Interviewer: The target is the peptidoglycan binding-like domain-containing protein from Calditerricola satsumensis: MVIDGPLFGYAGVEYRKLVRGDRGSLVVLVQNRLRAAGYYKGSCHGVFDGATEYAVKRFQRAWGLPVTGLIGWQDYVALGLIE

The starting nanobody, numbered sequentially along its chain: QVQLQESGGGLVQAGGSLRLSCAASGRTSSIYRTGWFRQAPGKEREFVAAISRSGGITNYADSVKGRFTISRDNAKNTVYLQMNSLKPEDTAVYYCAALAISVGGGLPEYWGQGTQVTVSS

The predicted pose of the binder on its target:
């Protein structure tokens, strides 16, 4: 399901805001980075579930990002996925 | 793989200014986020400010917004914290920290040794 919201391209990849309930390869990428940073403990299954949302909030709180529980532009940058 | 060295701390009167520097060395191209944290006596370390590698995104703790400015000079691999209108409650050890991508794909946090800032009234 495509959720209405800004899409943006970077290095040949289309990025979008990710929220609880979203699925797909972008969720896998985020889960991998959060796990690598020590904030996510689950498998990188590509479902933005409650454990994923919790990990996002922990990362955001630790590094002074807005504590939204969702992945936007600032969060992609802070995870080193875009510049 | 990354070393961070803070400098610029000292004693200053309330209302005064200081500029802290965080010089990075090693695999500096792997750094994606650099920030400042502080720890006052008897308190937990708290976030102060952070800046993206490009410098296009900055974030500040509410307690310092409008008084502190984070910036970077990529040619010198250095991140700065300009602290204006200092208050006694800003007294703390200030730490520089960075998020980097390691060779193994991890996202390790690197920390400096800290620099003391003391604001007297």
């Amino acid at each position: 399901m495509v959720i209405d919201g800004p899409l943006f391209g970077y290095a040949g990849v289309e990025y979008r805001k990710l929220v609880r309930g979203d699925r797909g390869s972008l969720v896998v990428l985020v889960q991998n980075r959060l796990r690598a940073a020590g904030y996510y403990k689950g498998s990188c299954h590509g479902v933005f579930d409650g454990a994923t949302e919790y990990a996002v909030k922990r990362f955001q709180r630790a590094w002074g990002l807005p504590v939204t529980g969702l992945i936007g532009w600032q969060d992609y940058v802070a995870l080193g996925l875009i510049e | 793989q990354v070393q961070l060295q803070e400098s610029g701390g000292g004693l200053v009167q309330a209302g005064g200014s200081l500029r802290l520097s965080c010089a990075a060395s090693g695999r500096t191209s792997s750094i994606y986020r650099t920030g400042w944290f502080r720890q006052a006596p008897g308190k937990e370390r708290e976030f102060v400010a952070a800046i993206s590698r490009s410098g296009g995104i900055t974030n500040y703790a509410d307690s310092v917004k409008g008084r502190f400015t984070i910036s970077r000079d990529n040619a010198k691999n250095t991140v700065y914290l300009q602290m204006n209108s200092l208050k006694p409650e800003d007294t703390a050890v200030y730490y520089c920290a960075a998020l980097a991508i390691s060779v193994g794909g991890g996202l390790p946090e690197y920390w400096g040794q800290g620099t003391q800032v003391t604001v007297s009234s």

All structures and binding effects here are computed predictions, not experimental findings.

What impact do L99F and G105L have on binding strength?

Designer: Predicted strength falls sharply. In CDR3, Leu99 rests against the target's Phe59 and Trp63. Phe99 keeps both and adds Ala37, Ala78 and Leu79, while Leu105 finds no stable contact where glycine grazed the target's Ala36. The contacts don't explain the loss, and neither change can be blamed alone.

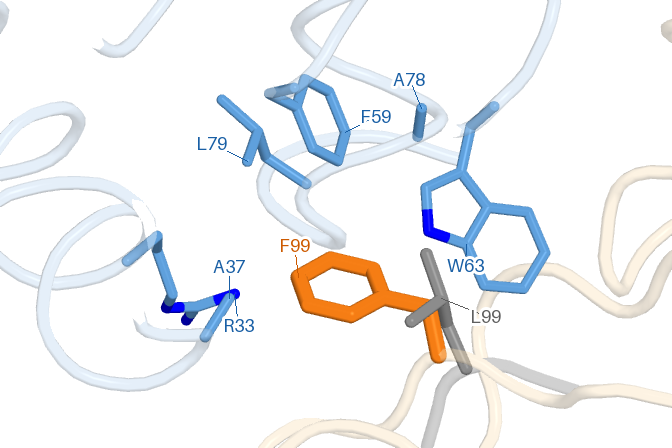
L99F, with the old side chain gray, the new one orange, and target residues including Phe59, Trp63 and Ala78 blue. The close-ups each come from a single predicted structure, whose polar contacts are dashed; the text goes by what most predictions agree on, which may be fewer bonds.

Interviewer: What is the net effect of L99K?

Designer: A large predicted loss, with no reliable binding position. Lysine probably brings an unpartnered charge to the target's Phe59 and Trp63, whose rings suit nonpolar leucine.

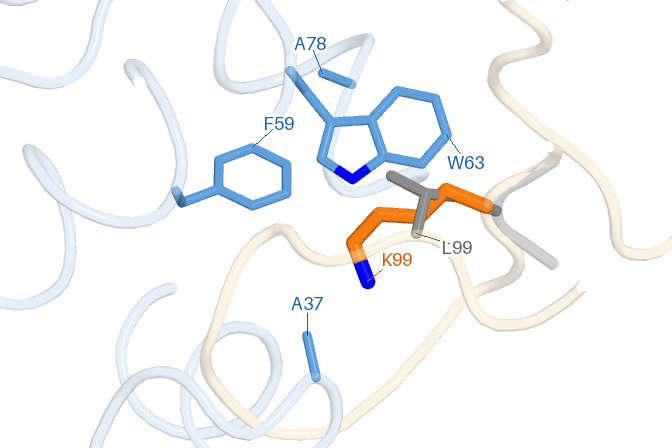
L99K, overlaid on the parent's pose, near target Phe59 and Trp63.

Interviewer: How do Y32S and G106L affect recognition of the target?

Designer: Predicted recognition improves. In CDR1, Tyr32 lay against the target's Gly80, whereas the small Ser32 hydrogen-bonds to the backbone of its Ala78. In CDR3, Leu106 settles on the target's Ala36, which glycine only brushed, and the binder's Ile57 now reaches the target's Trp73. Either change could be responsible, and both enter the parent sequence.

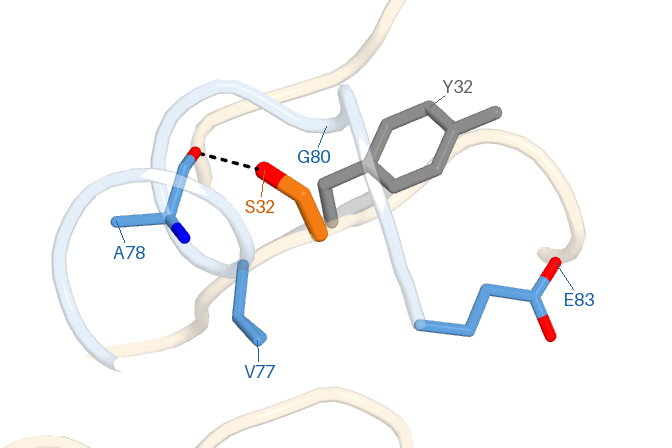
Y32S beside target Val77, Ala78, Gly80 and Glu83.

Interviewer: Do G35P and L106G weaken binding?

Designer: Yes, severely in the prediction, and the binder's placement becomes uncertain. Position 106 gives up its contact with the target's Ala36. The starting design docks with glycine there, though, so I suspect Pro35, which may distort the CDR1 strand close to the target's Trp63.

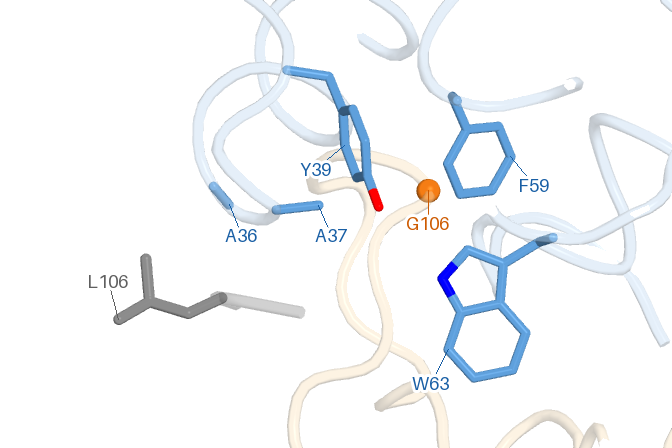
L106G, overlaid on the parent's pose, near target Ala36 and Ala37.

Interviewer: Are R33P and L99Y beneficial, detrimental or neutral?

Designer: Strongly detrimental, by prediction, with no dependable complex. The binder's Arg33, in CDR1, hydrogen-bonds to the target's Trp63 backbone and lies against Trp63, Leu65 and Ala78. Proline cannot donate that bond, and tyrosine may crowd Leu99's site, but the effects can't be separated.

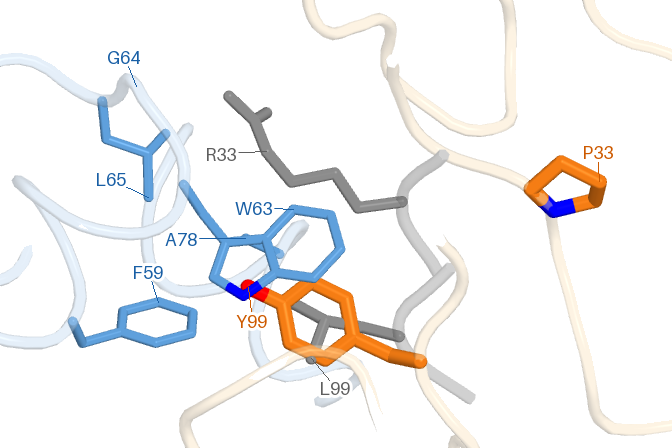
R33P and L99Y, overlaid on the parent's pose, near target Phe59, Trp63 and Leu65.

Interviewer: How do S52H and N59I look for binding?

Designer: Very poor: predicted binding deteriorates and no convincing arrangement emerges. In CDR2, Ser52 skims the target's Val77, while Asn59 touches its Gly64 and hydrogen-bonds to its Gln74. Isoleucine's side chain cannot make that bond, and histidine may need more room than serine.

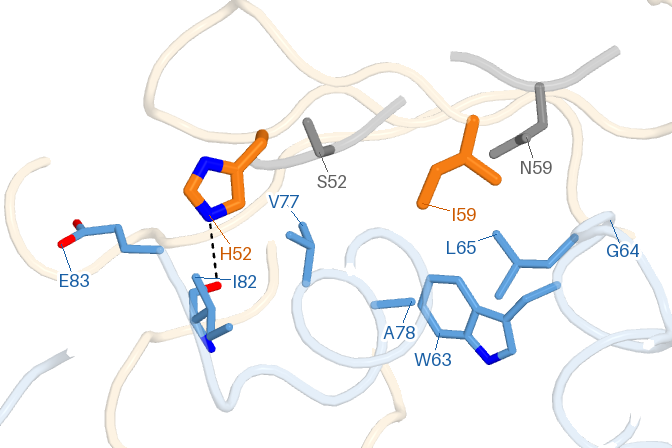
S52H and N59I near target Gly64, Leu65 and Val77.

Interviewer: What do R33Y and L99T do to binding strength?

Designer: Predicted strength drops steeply. Tyr33 still touches the target's Trp63 and Ala78, but lacks arginine's hydrogen bond and Leu65 contact. The shorter Thr99 stays on Trp63 and bonds to the Ala78 backbone, yet loses Phe59. The binder's Ile57 also leaves the target's Trp73. One new polar bond apparently cannot replace so much packing.

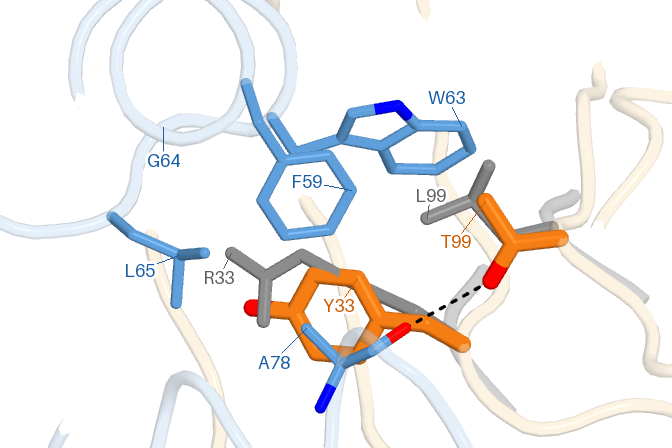
R33Y and L99T with target Phe59, Trp63, Leu65 and Ala78.

Interviewer: What is the net effect of S32P with R33Y?

Designer: A predicted gain, and both join the parent sequence. Pro32 trades serine's hydrogen bond for packing against the target's Ala78 and Gly80. This time Tyr33 reproduces arginine's contacts with the target's Trp63, Leu65 and Ala78, including the backbone bond, so charge seems unnecessary here. That casts suspicion on Thr99 in the previous design, although proline may also help seat the tyrosine.

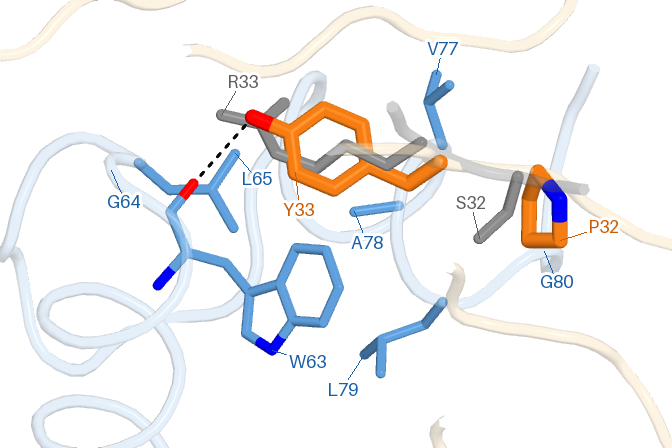
S32P and R33Y with target Trp63, Leu65, Ala78 and Gly80.

Interviewer: How does I57Y affect recognition?

Designer: Predicted recognition suffers badly. Ile57, in CDR2, nestles against the target's Trp73, Gln74 and Val77. Tyrosine keeps only Gln74 and adds Leu65. Elsewhere, the binder's Pro32 loses Ala78, Tyr33 loses Leu65, and Asn59 loses its Gln74 bond. Despite new bonds to the target's backbone at Gly64 and Ala37, the larger ring seems to shift the binder into a poorer fit.

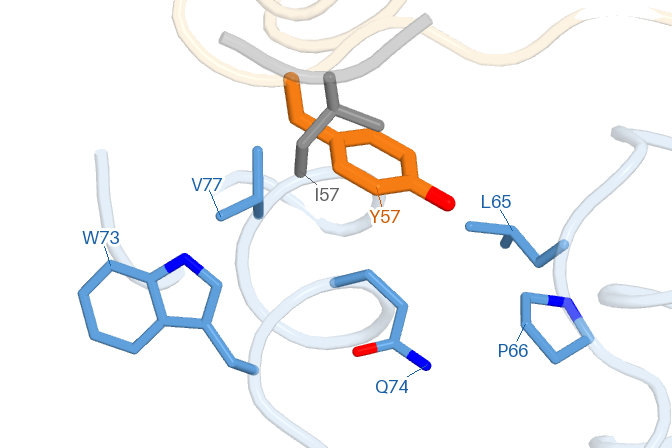
I57Y among target Leu65, Trp73, Gln74 and Val77.

Interviewer: Do G56S and A97H weaken binding?

Designer: Yes, the modelled loss is large, and the docking is unreliable. Gly56, in CDR2, only grazes the target's Trp73, while Ala97, at the base of CDR3, sits against its Trp63. Histidine could crowd that tryptophan, or serine could restrict the CDR2 turn.

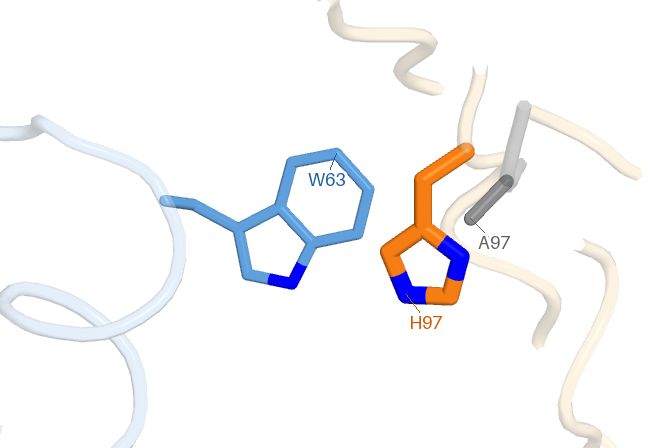
A97H beside target Trp63.

Interviewer: Which label fits P32G with L99W: beneficial, detrimental or neutral?

Designer: Heavily detrimental in the prediction, with no settled placement. Glycine removes the ring that rested on the target's Ala78 and Gly80 and may loosen CDR1. Tryptophan could also be too bulky beside the target's Phe59 and Trp63.

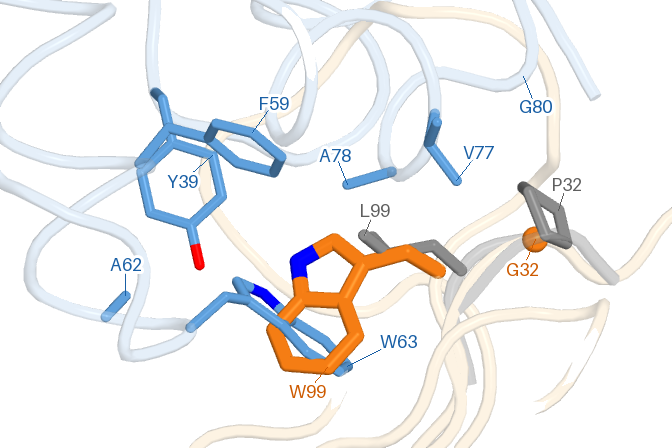
P32G and L99W, overlaid on the parent's pose, near target Phe59, Trp63, Ala78 and Gly80.

Interviewer: How does E109A look?

Designer: Very poor, with predicted binding much weaker and no trustworthy complex. Glu109, in CDR3, both touches and hydrogen-bonds to the target's Tyr39 and Trp63. Alanine has neither the reach nor the acceptor oxygens, so this single change suggests an anchor.

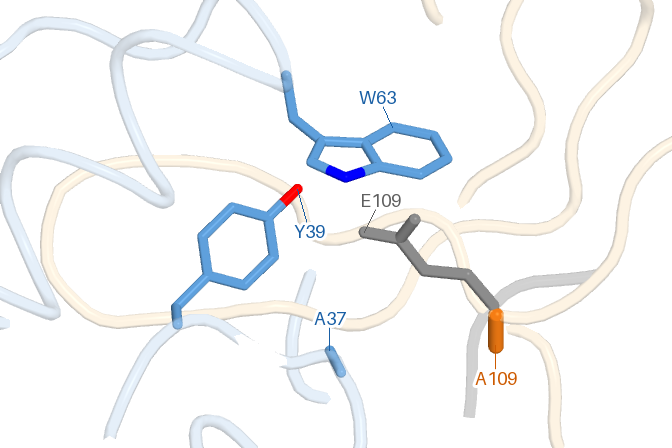
E109A, overlaid on the parent's pose, near target Tyr39 and Trp63.

Interviewer: What impact do L99I and L106V have?

Designer: Predicted strength decreases, though less drastically. Ile99 retains the target's Phe59 and Trp63, but the shorter Val106 no longer holds its Ala36. The binder's Gly105 loses a backbone bond to the target's Arg33, and Leu107 leaves the target's Leu79. That points toward valine unsettling the loop, without clearing isoleucine.

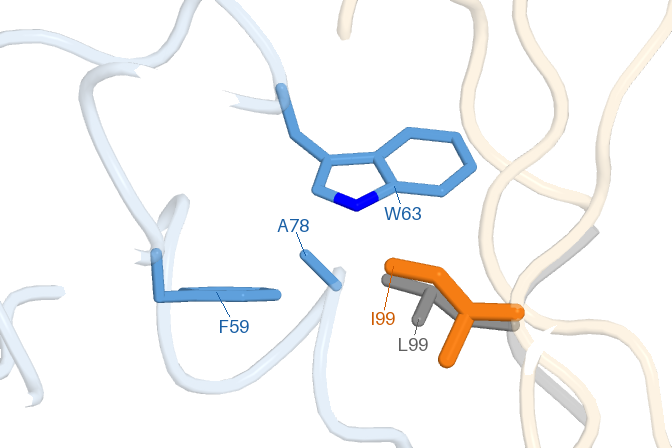
L99I with target Phe59, Trp63 and Ala78.

Interviewer: And the net effect of E109F?

Designer: A large predicted loss, again without a credible docking. Phenylalanine offers bulk but cannot make glutamate's hydrogen bonds to the target's Tyr39 and Trp63. Since small and large nonpolar residues both fare badly, those bonds are probably what matters.

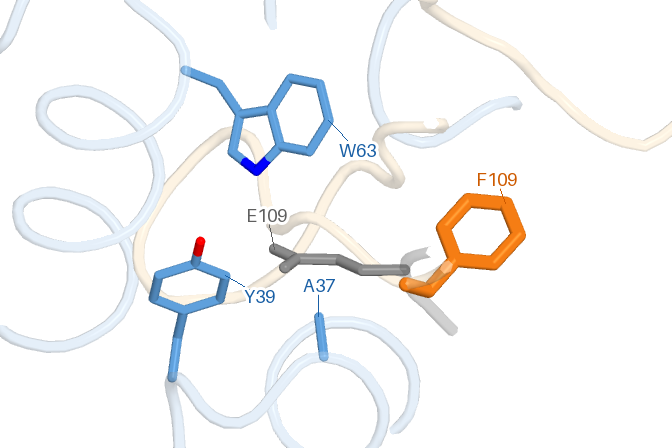
E109F, overlaid on the parent's pose, near target Tyr39 and Trp63.

Interviewer: What does P108E do for recognition?

Designer: Predicted recognition improves, and the change enters the parent sequence. Pro108, in CDR3, hardly reaches the target's Ala36, and glutamate makes no lasting contact. However, neighbouring Leu107 exchanges the target's Leu79 for Ala37, gaining both packing and a backbone-to-backbone hydrogen bond. The benefit looks indirect, perhaps because removing proline lets the loop adjust.

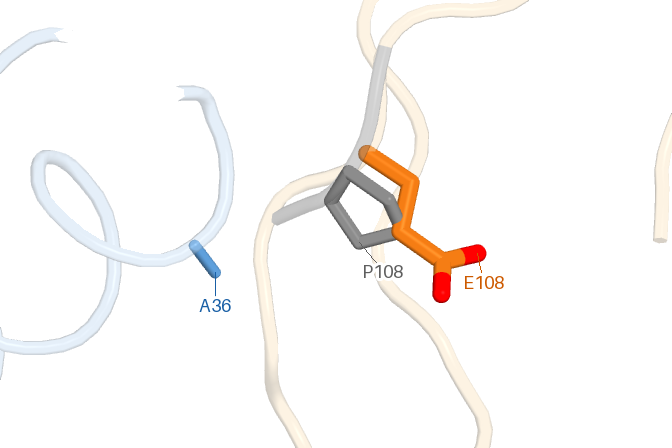
P108E near target Ala36.

Interviewer: Do G35N and A98I weaken binding?

Designer: Yes, greatly, according to the prediction, which cannot place the binder with confidence. Gly35 in CDR1 and Ala98 in CDR3 both lie at the edge of contact with the target's Trp63. Enlarging them may take space the tryptophan needs or disturb the binder's own fold.

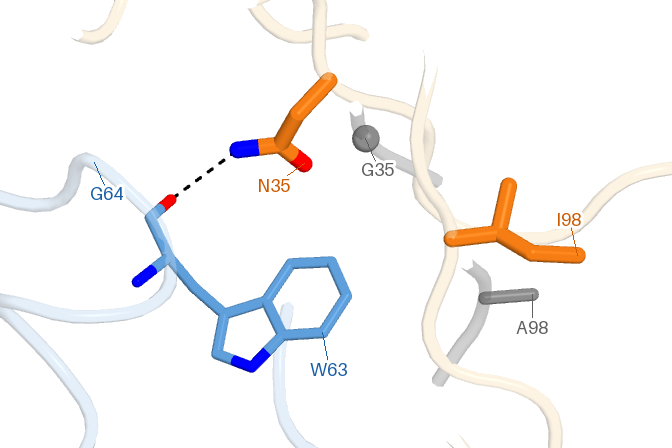
G35N and A98I near target Trp63 and Gly64.

Interviewer: Which design is best overall?

Designer: The one carrying Y32P, R33Y, G106L and P108E relative to the start. It is predicted to bind far better than the starting design, with a confidently modelled interface: QVQLQESGGGLVQAGGSLRLSCAASGRTSSIPYTGWFRQAPGKEREFVAAISRSGGITNYADSVKGRFTISRDNAKNTVYLQMNSLKPEDTAVYYCAALAISVGGLLEEYWGQGTQVTVSS

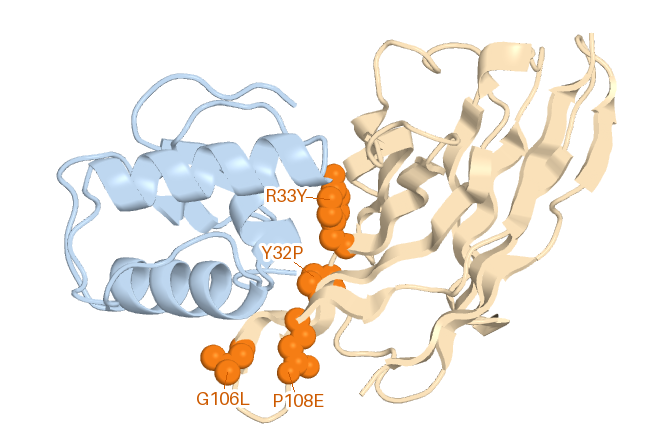
The final complex, with the target pale blue, the binder pale orange, and side chains that differ from the start as orange spheres.

Interviewer: What does this target want from a binder?

Designer: The predictions favor a close fit around the target's Trp63, supplied by the binder's Tyr33, Ala97, Leu99 and Glu109, with Phe37 and Phe47 from the framework. Position 109 needs a hydrogen-bond acceptor reaching the target's Tyr39 and Trp63. Position 99 prefers leucine: every design replacing it does worse, although only lysine appears alone. Position 33 accommodates arginine or tyrosine, each able to bond to the Trp63 backbone.

Around that centre, they favor compact Pro32 against the target's Ala78 and Gly80, aliphatic Ile57 against its Trp73 and Val77, and polar Asn59 bonding to its Gln74. In CDR3, leucines at 106 and 107 cover the target's Ala36 and Ala37, apparently helped by glutamate replacing proline at 108.

They argue against lysine at 99, tyrosine at 57 and nonpolar residues at 109. More tentatively, since the evidence comes from paired changes, they discourage aromatic rings at 99 and enlarging the binder's small residues at 35, 97 and 98, next to the target's Trp63.